The surface we are looking at belongs to a SpaA-like prealbumin fold domain-containing protein from a Saprospiraceae bacterium. The binder, a nanobody, covered a loop and the neighboring strands, where aromatic and acidic side chains lay close together.

Here is the target: MDKSSALIAVLLALLPSACQREELPSLPTEPPATYSTISVMVRLCDFSEDPFCEATTPIAGANVRIFASEKDLQFGEPVLFQKTTGGDGNARFDQLEGGRYYYLETQASQGIQASIESTPNNGIAYHEVLYFE

And here is the starting nanobody: QVQLVESGGGLVQAGGSLRLSCAASGYTGGLITMGWYRQAPGKERELVAGIRIGSGSTYYADSVKGRFTISRDNAKNTVYLQMNSLKPEDTAVYYCAAFQNTPRRTLYWGQGTQVTVSS

Predicted structure:
Amino acid sequence: MDKSSALIAVLLALLPSACQREELPSLPTEPPATYSTISVMVRLCDFSEDPFCEATTPIAGANVRIFASEKDLQFGEPVLFQKTTGGDGNARFDQLEGGRYYYLETQASQGIQASIESTPNNGIAYHEVLYFE
Amino acid sequence: QVQLVESGGGLVQAGGSLRLSCAASGYTGGLITMGWYRQAPGKERELVAGIRIGSGSTYYADSVKGRFTISRDNAKNTVYLQMNSLKPEDTAVYYCAAFQNTPRRTLYWGQGTQVTVSS
Repeated sequence: MDKSSALIAVLLALLPSACQREELPSLPTEPPATYSTISVMVRLCDFSEDPFCEATTPIAGANVRIFASEKDLQFGEPVLFQKTTGGDGNARFDQLEGGRYYYLETQASQGIQASIESTPNNGIAYHEVLYFE
Repeated sequence: QVQLVESGGGLVQAGGSLRLSCAASGYTGGLITMGWYRQAPGKERELVAGIRIGSGSTYYADSVKGRFTISRDNAKNTVYLQMNSLKPEDTAVYYCAAFQNTPRRTLYWGQGTQVTVSS
């Protein structure tokens, strides 16, 4: 089939669901998947100088593991995702399923903490883990 | 979720004393610090005193050390600020604050109580 005569292209543009093959919009077969992000920030608070944690510092090199359930977290497997925090204390987990709970384990030299986060249907959940000295 | 209710403010002469109270109600799980800030007209809000829930460790700003005492009644989730040897520069609105350690850090404020110290 020869491509893209001007007449065929015009007819396709006028028919919202016309069946043409060229670089044409594919028909949606299902609703778009919902994807979300958890942005984890791991920070240190010096309670003796800063009891309300107004000025915290980032913890680099903290290991963040994400699990599908509390049981999996307690068992230590399976790990869905794992990253270490960078110099800014952040670890960003993109392309997570939206609208559900995730179970996090954070490990730093100051200790291990468990936490829970829910993802929006599409968007970013900001998640802070505080350690105290 | 956490409500803070302050009481005890008022007018007092220099050298006098006042006792502020702050009662926390609602879901108080995860509270780790309660305390007091103050704001005088034209000035920034400043931390005055804090107390760690559990251990009872305290913090005081240098300007109030030796004059103010923070304490907590564990049974009532209530903190107190005993203010002695009051000075005109202590005049401010005093706000109770509570810090709840959650992934989004939740800081609660009372509505404030006026303390006025006349010379």

Numbering runs sequentially along each chain, not by an antibody scheme. Every structure and outcome here was a computational prediction, not a laboratory measurement.

At the start, the binder's framework and all three CDRs met the target loop around F47, P51 and F52, while CDR3 also reached the strands. Each candidate was made from the current lead, initially this design, and only improvements were carried forward.

## Candidate 1

We begin in CDR3 with L to F at position 107, where leucine rested against target F52. The prediction was a looser binder than the current lead. Phenylalanine still met F52, but binder P103 lost target H127 and its backbone hydrogen bond with E128. The larger ring may have displaced CDR3.

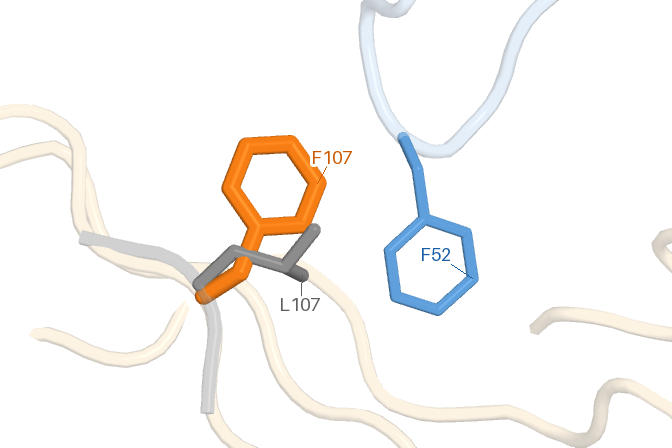
L to F at position 107 beside target F52, with the old side chain gray, the new one orange and target residues blue. Dashes in these pictures mark polar contacts in a single prediction; the discussion ignores those that don't recur across predictions.

## Candidate 2

Next came A to M at position 97, another CDR3 residue touching target F52. The modeled complex suggested much looser binding. Methionine kept that contact, but binder P103 and R104 lost their hydrogen bonds to the target strands. There was probably little room for a long side chain.

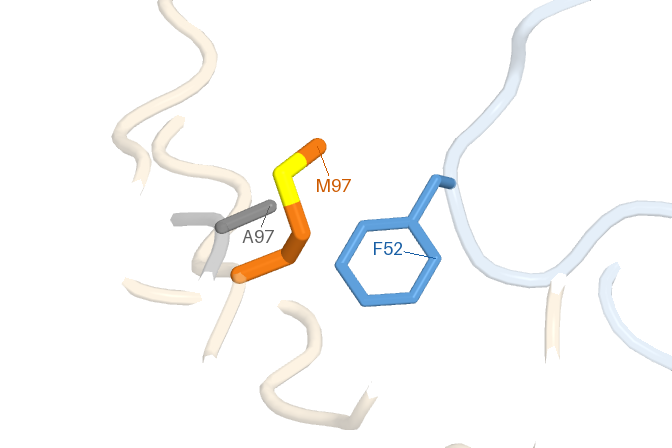
A to M at position 97, beside target F52.

## Candidate 3

This candidate combined R to D at position 52 in CDR2 with A to M at position 97 and A to F at position 98 in CDR3. The arginine had leaned on target F47, and the alanines touched F52, the second only faintly. With these substitutions, predicted binding fell sharply. No reliable pose emerged to explain it, though the methionine had already fared badly alone.

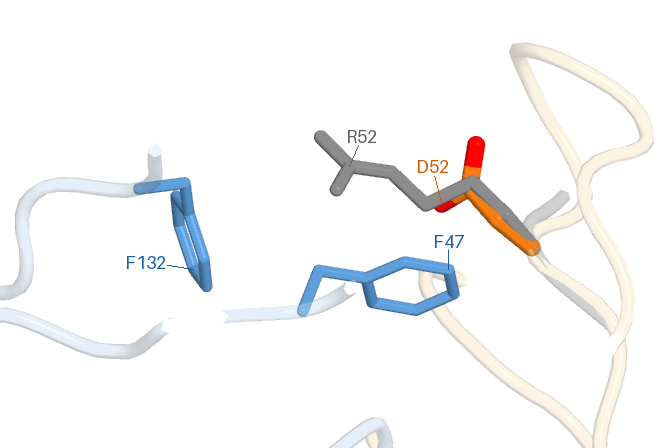
R to D at position 52, laid onto the earlier pose near target F47 and F132.

## Candidate 4

Here CDR3 took A to W at position 98, P to T at position 103 and R to Q at position 104. Alanine had grazed target F52, proline had met H127 and E128, and arginine had bonded to E117 and the Y126 backbone. The bottom line was far poorer predicted binding. The pose was uncertain, but neutral glutamine could not have preserved the salt bridge to E117.

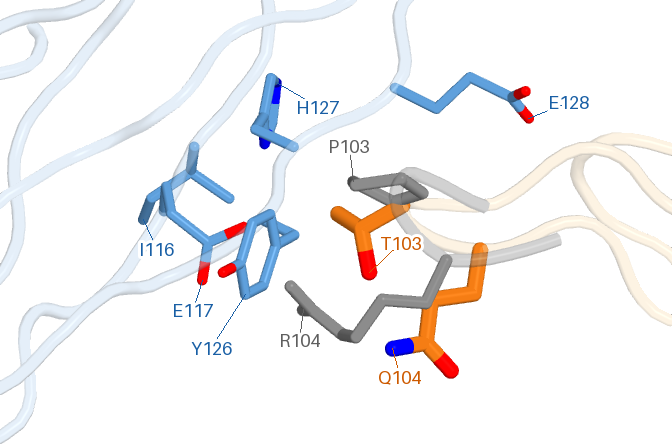
P to T at position 103 and R to Q at position 104, near target E117, Y126, H127 and E128.

## Candidate 5

Now each CDR changed: T to D at position 33, I to V at position 51 and R to W at position 105. Threonine had contacted target F47, P51 and F52, isoleucine had brushed F47, and arginine had engaged C53, T56, E128 and L130. This binder was expected to be far looser than the current lead. It could not be placed with confidence; perhaps aspartate was unwelcome among nonpolar rings.

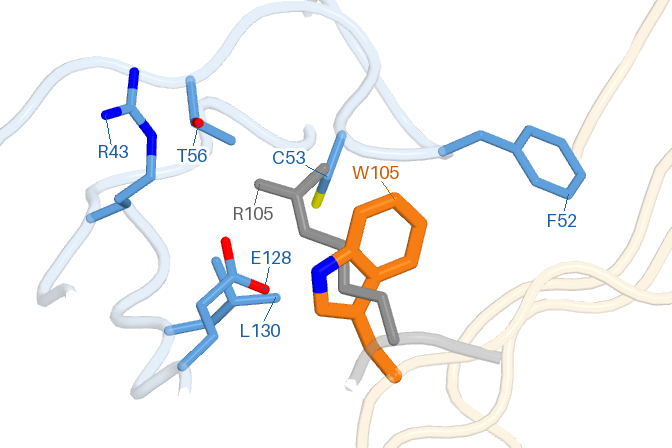
R to W at position 105, laid onto the earlier pose near target C53, T56, E128 and L130.

## Candidate 6

CDR3 received F to V at position 99, N to Y at position 101 and R to K at position 104. Phenylalanine had covered target F52, C53 and L130, asparagine had touched L130 and F132, and arginine had held E117 and Y126. The model pointed to looser binding. The pose shifted, with valine keeping only F52, tyrosine only L130, and lysine no steady partner. Keeping the positive charge was apparently insufficient in this combination.

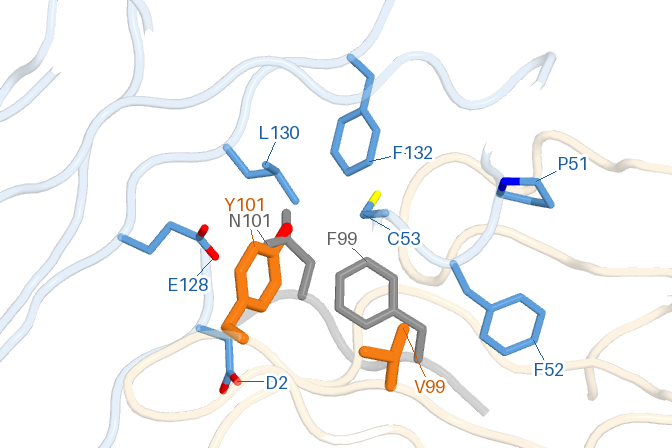
F to V at position 99 and N to Y at position 101, near target F52, C53, L130 and F132.

## Candidate 7

Y to L at position 59 in CDR2 accompanied T to K at position 102 and P to T at position 103 in CDR3. Tyrosine had met target E49 and P51, threonine had skimmed E128, and proline had engaged H127 and E128. Predicted binding went down. Leucine found target F47, S48 and P51, but neither new CDR3 residue held a steady contact, suggesting a weakened hold on the strand.

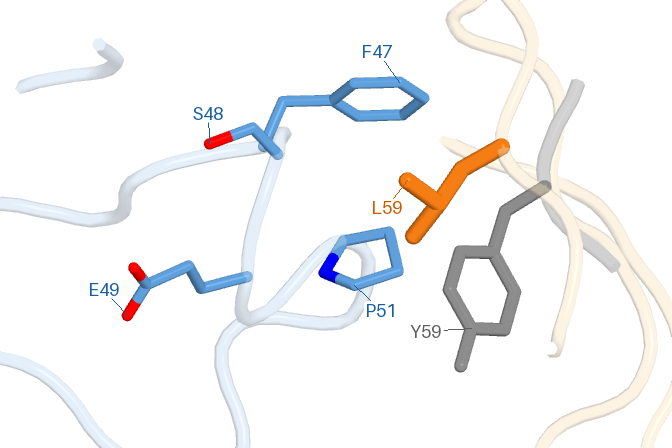
Y to L at position 59, near target F47, S48, E49 and P51.

## Candidate 8

I to Y at position 32 in CDR1 joined F to M at position 99 and N to I at position 101. The old isoleucine had touched target F132, while the CDR3 pair shared L130. The verdict was much poorer predicted binding. Tyrosine retained F132, but both CDR3 replacements left L130, and binder P103 lost its hydrogen bond to target E128. Those losses plausibly contributed.

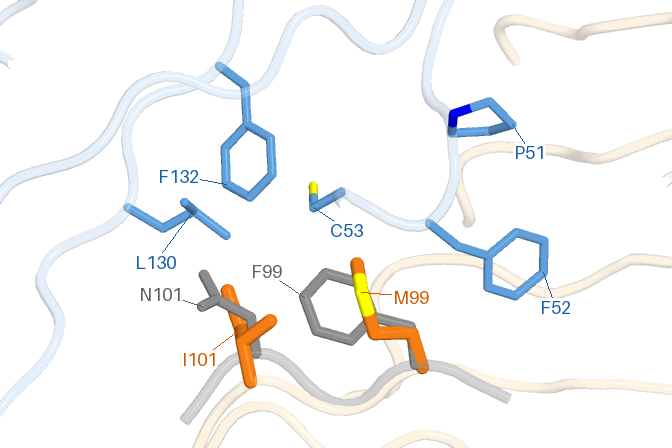
F to M at position 99 and N to I at position 101, near target F52, C53, L130 and F132.

## Candidate 9

Then came Y to F at position 59, P to K at position 103 and R to G at position 105. Tyrosine had touched target E49 and P51, while the other two both engaged E128, arginine through a salt bridge. The computed result was a far looser binder, with no dependable pose. Losing proline and gaining glycine may have made CDR3 too flexible.

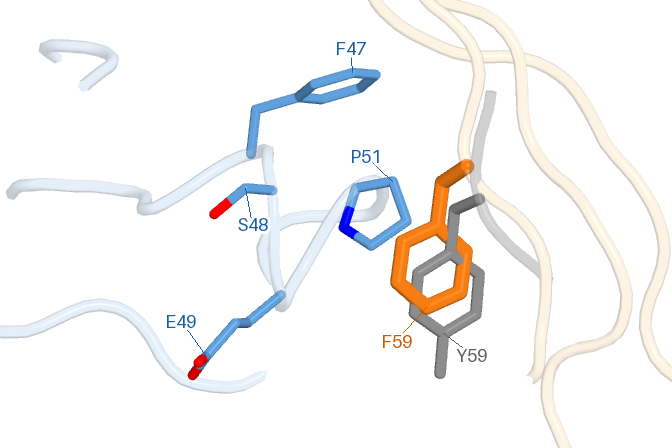
Y to F at position 59, near target F47, S48, E49 and P51.

## Candidate 10

Consider T to W at position 33, F to M at position 99 and P to Y at position 103. The first two originals had shared target F52, and proline had rested on H127. Modeling suggested greatly loosened binding. The placement was unresolved, so crowding by the new aromatic rings is only a guess.

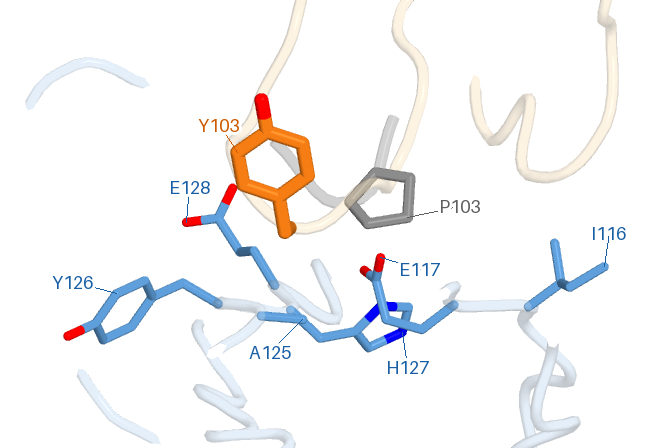
P to Y at position 103, near target Y126, H127 and E128.

## Candidate 11

G to L at position 35 in CDR1 came with F to N at position 99 and N to T at position 101. Glycine had scarcely reached target F52, while the others together spanned F52, C53, L130 and F132. Expected binding dropped steeply. No trustworthy pose resulted, though polar asparagine may have suited the nonpolar patch poorly.

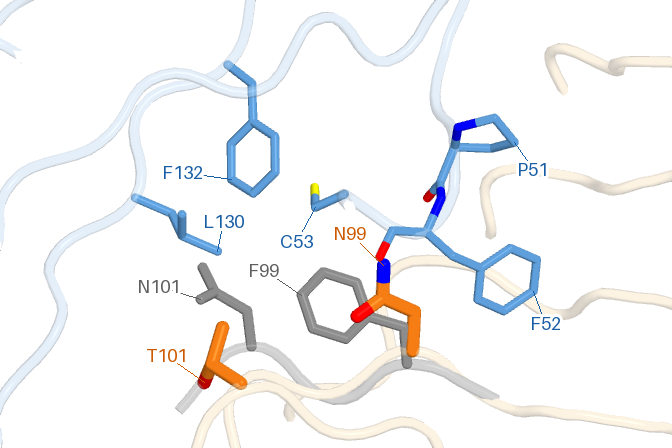
F to N at position 99 and N to T at position 101, laid onto the earlier pose near target F52, L130 and F132.

## Candidate 12

F to W at position 99 enlarged the ring lying against target F52, C53 and L130. The upshot was poorer predicted binding. Tryptophan kept those contacts and added F132, but binder R104 lost its hydrogen bond to target Y126. Extra bulk possibly disturbed the rest of CDR3.

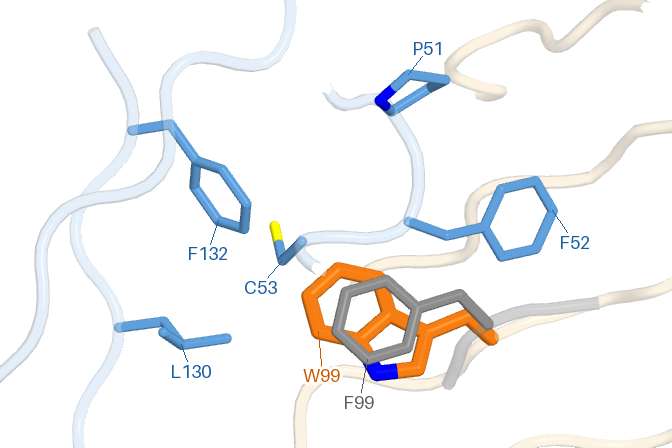
F to W at position 99, near target F52, C53, L130 and F132.

## Candidate 13

L to T at position 107 revisited the leucine beside target F52. The prediction was a tighter binder, and this became the current lead. Threonine still touched F52, so the contacts did not explain the gain. Given the result with phenylalanine, a smaller or more polar side chain may fit better here.

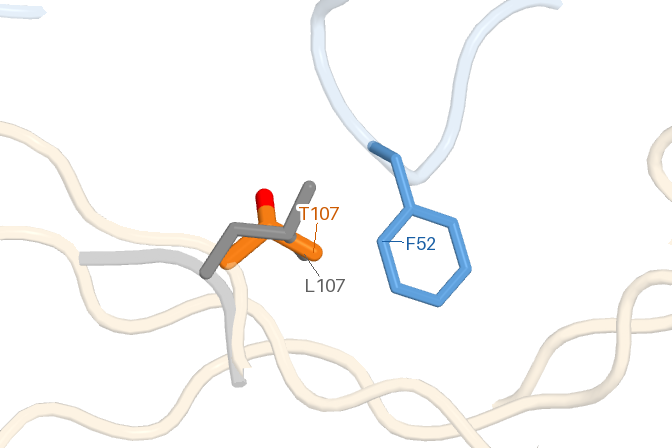
L to T at position 107, beside target F52.

## Candidate 14

With binder T107 in place, CDR1 took L to I at position 31, I to L at position 32 and T to V at position 33. The first had lacked a steady partner, the second had touched target F132, and the third had hydrogen-bonded to the P51 backbone. The modeled complex indicated much looser binding. Leucine kept F132, and valine reached it too but lost the hydrogen bond. Binder P103 also left target H127 and E128, so the disturbance may have spread to CDR3.

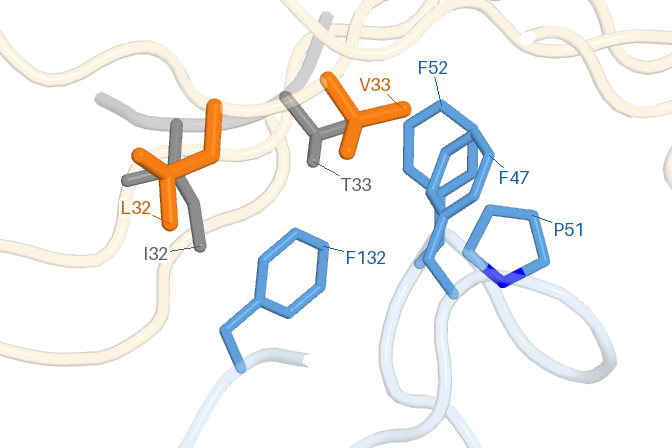
T to V at position 33 and I to L at position 32, near target F47, P51, F52 and F132.

## Candidate 15

I to L at position 32 and T to V at position 33 returned, now with P to S at position 103. The originals had contacted target F132, the loop around P51, and H127 and E128, respectively. Predicted binding fell a long way. Without a credible pose, the cause remained unclear.

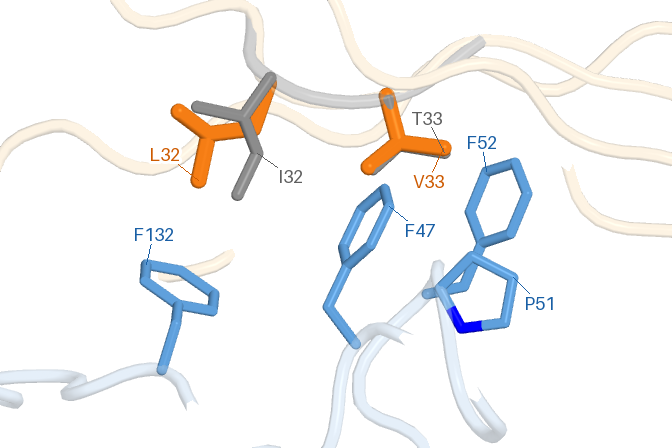
T to V at position 33 and I to L at position 32, laid onto the earlier pose near target F47, P51, F52 and F132.

## Candidate 16

T to V at position 33 was combined with F to L at position 99 and R to P at position 105. Threonine had hydrogen-bonded to target P51, phenylalanine had covered F52, C53 and L130, and arginine had bonded to C53 and E128. The bottom line was greatly improved predicted binding, and all three substitutions were kept.

Valine lost the hydrogen bond but touched target F47, P51, F52 and F132. Leucine retained F52 and C53, while binder I32 picked up target L130. Proline lay against target E128 and L130, giving up arginine's polar bonds but also removing a positive charge near target R43. Better nonpolar packing, less repulsion and a stiffer CDR3 may all have helped, but no substitution was tested alone.

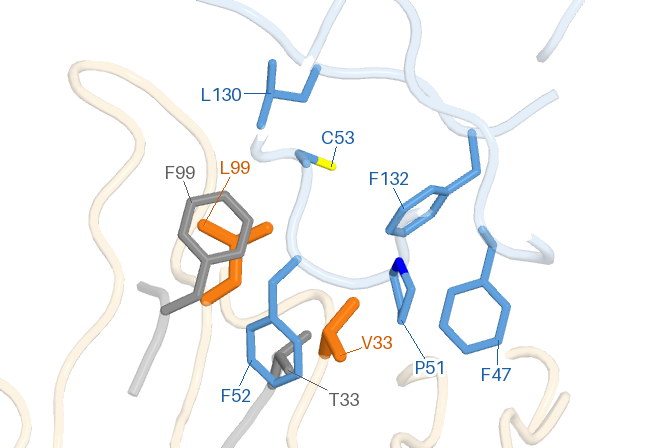
T to V at position 33 and F to L at position 99, near target F47, P51, F52, C53, L130 and F132.

## What the predictions favored

The best design was candidate 16, carrying V33, L99, P105 and the inherited T107: QVQLVESGGGLVQAGGSLRLSCAASGYTGGLIVMGWYRQAPGKERELVAGIRIGSGSTYYADSVKGRFTISRDNAKNTVYLQMNSLKPEDTAVYYCAALQNTPRPTTYWGQGTQVTVSS

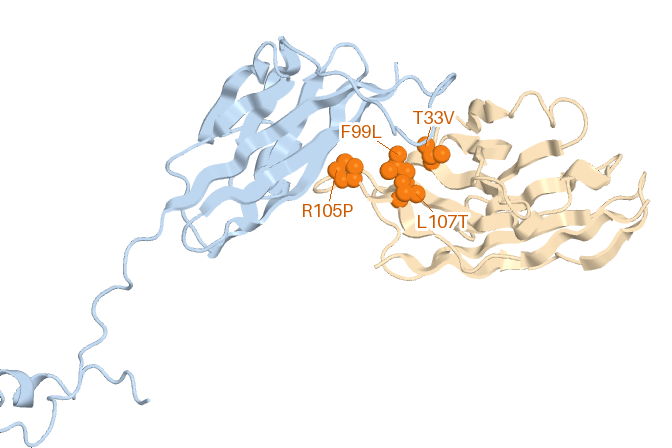
The whole final complex, with the target pale blue, the binder pale orange and side chains changed from the start as orange spheres.

So what did this target want? The predictions favored modest side chains around its F52: binder A97, T107 and, together with P105, the nonpolar V33 and L99. Context mattered, since V33 also appeared in much poorer candidates. Around that core, binder Y37 hydrogen-bonded to target E54, binder L47, R52 and Y59 covered the target loop, and binder I32 met target L130 and F132.

They also favored keeping CDR3 against the strands, with binder P103 pairing backbones with target E128 and binder R104 forming a salt bridge to target E117. Every candidate that replaced either fared worse, although always alongside other substitutions. The things to avoid, by these predictions, were extra bulk at binder positions 97, 99 and 107, and new contacts gained at the expense of those strand hydrogen bonds.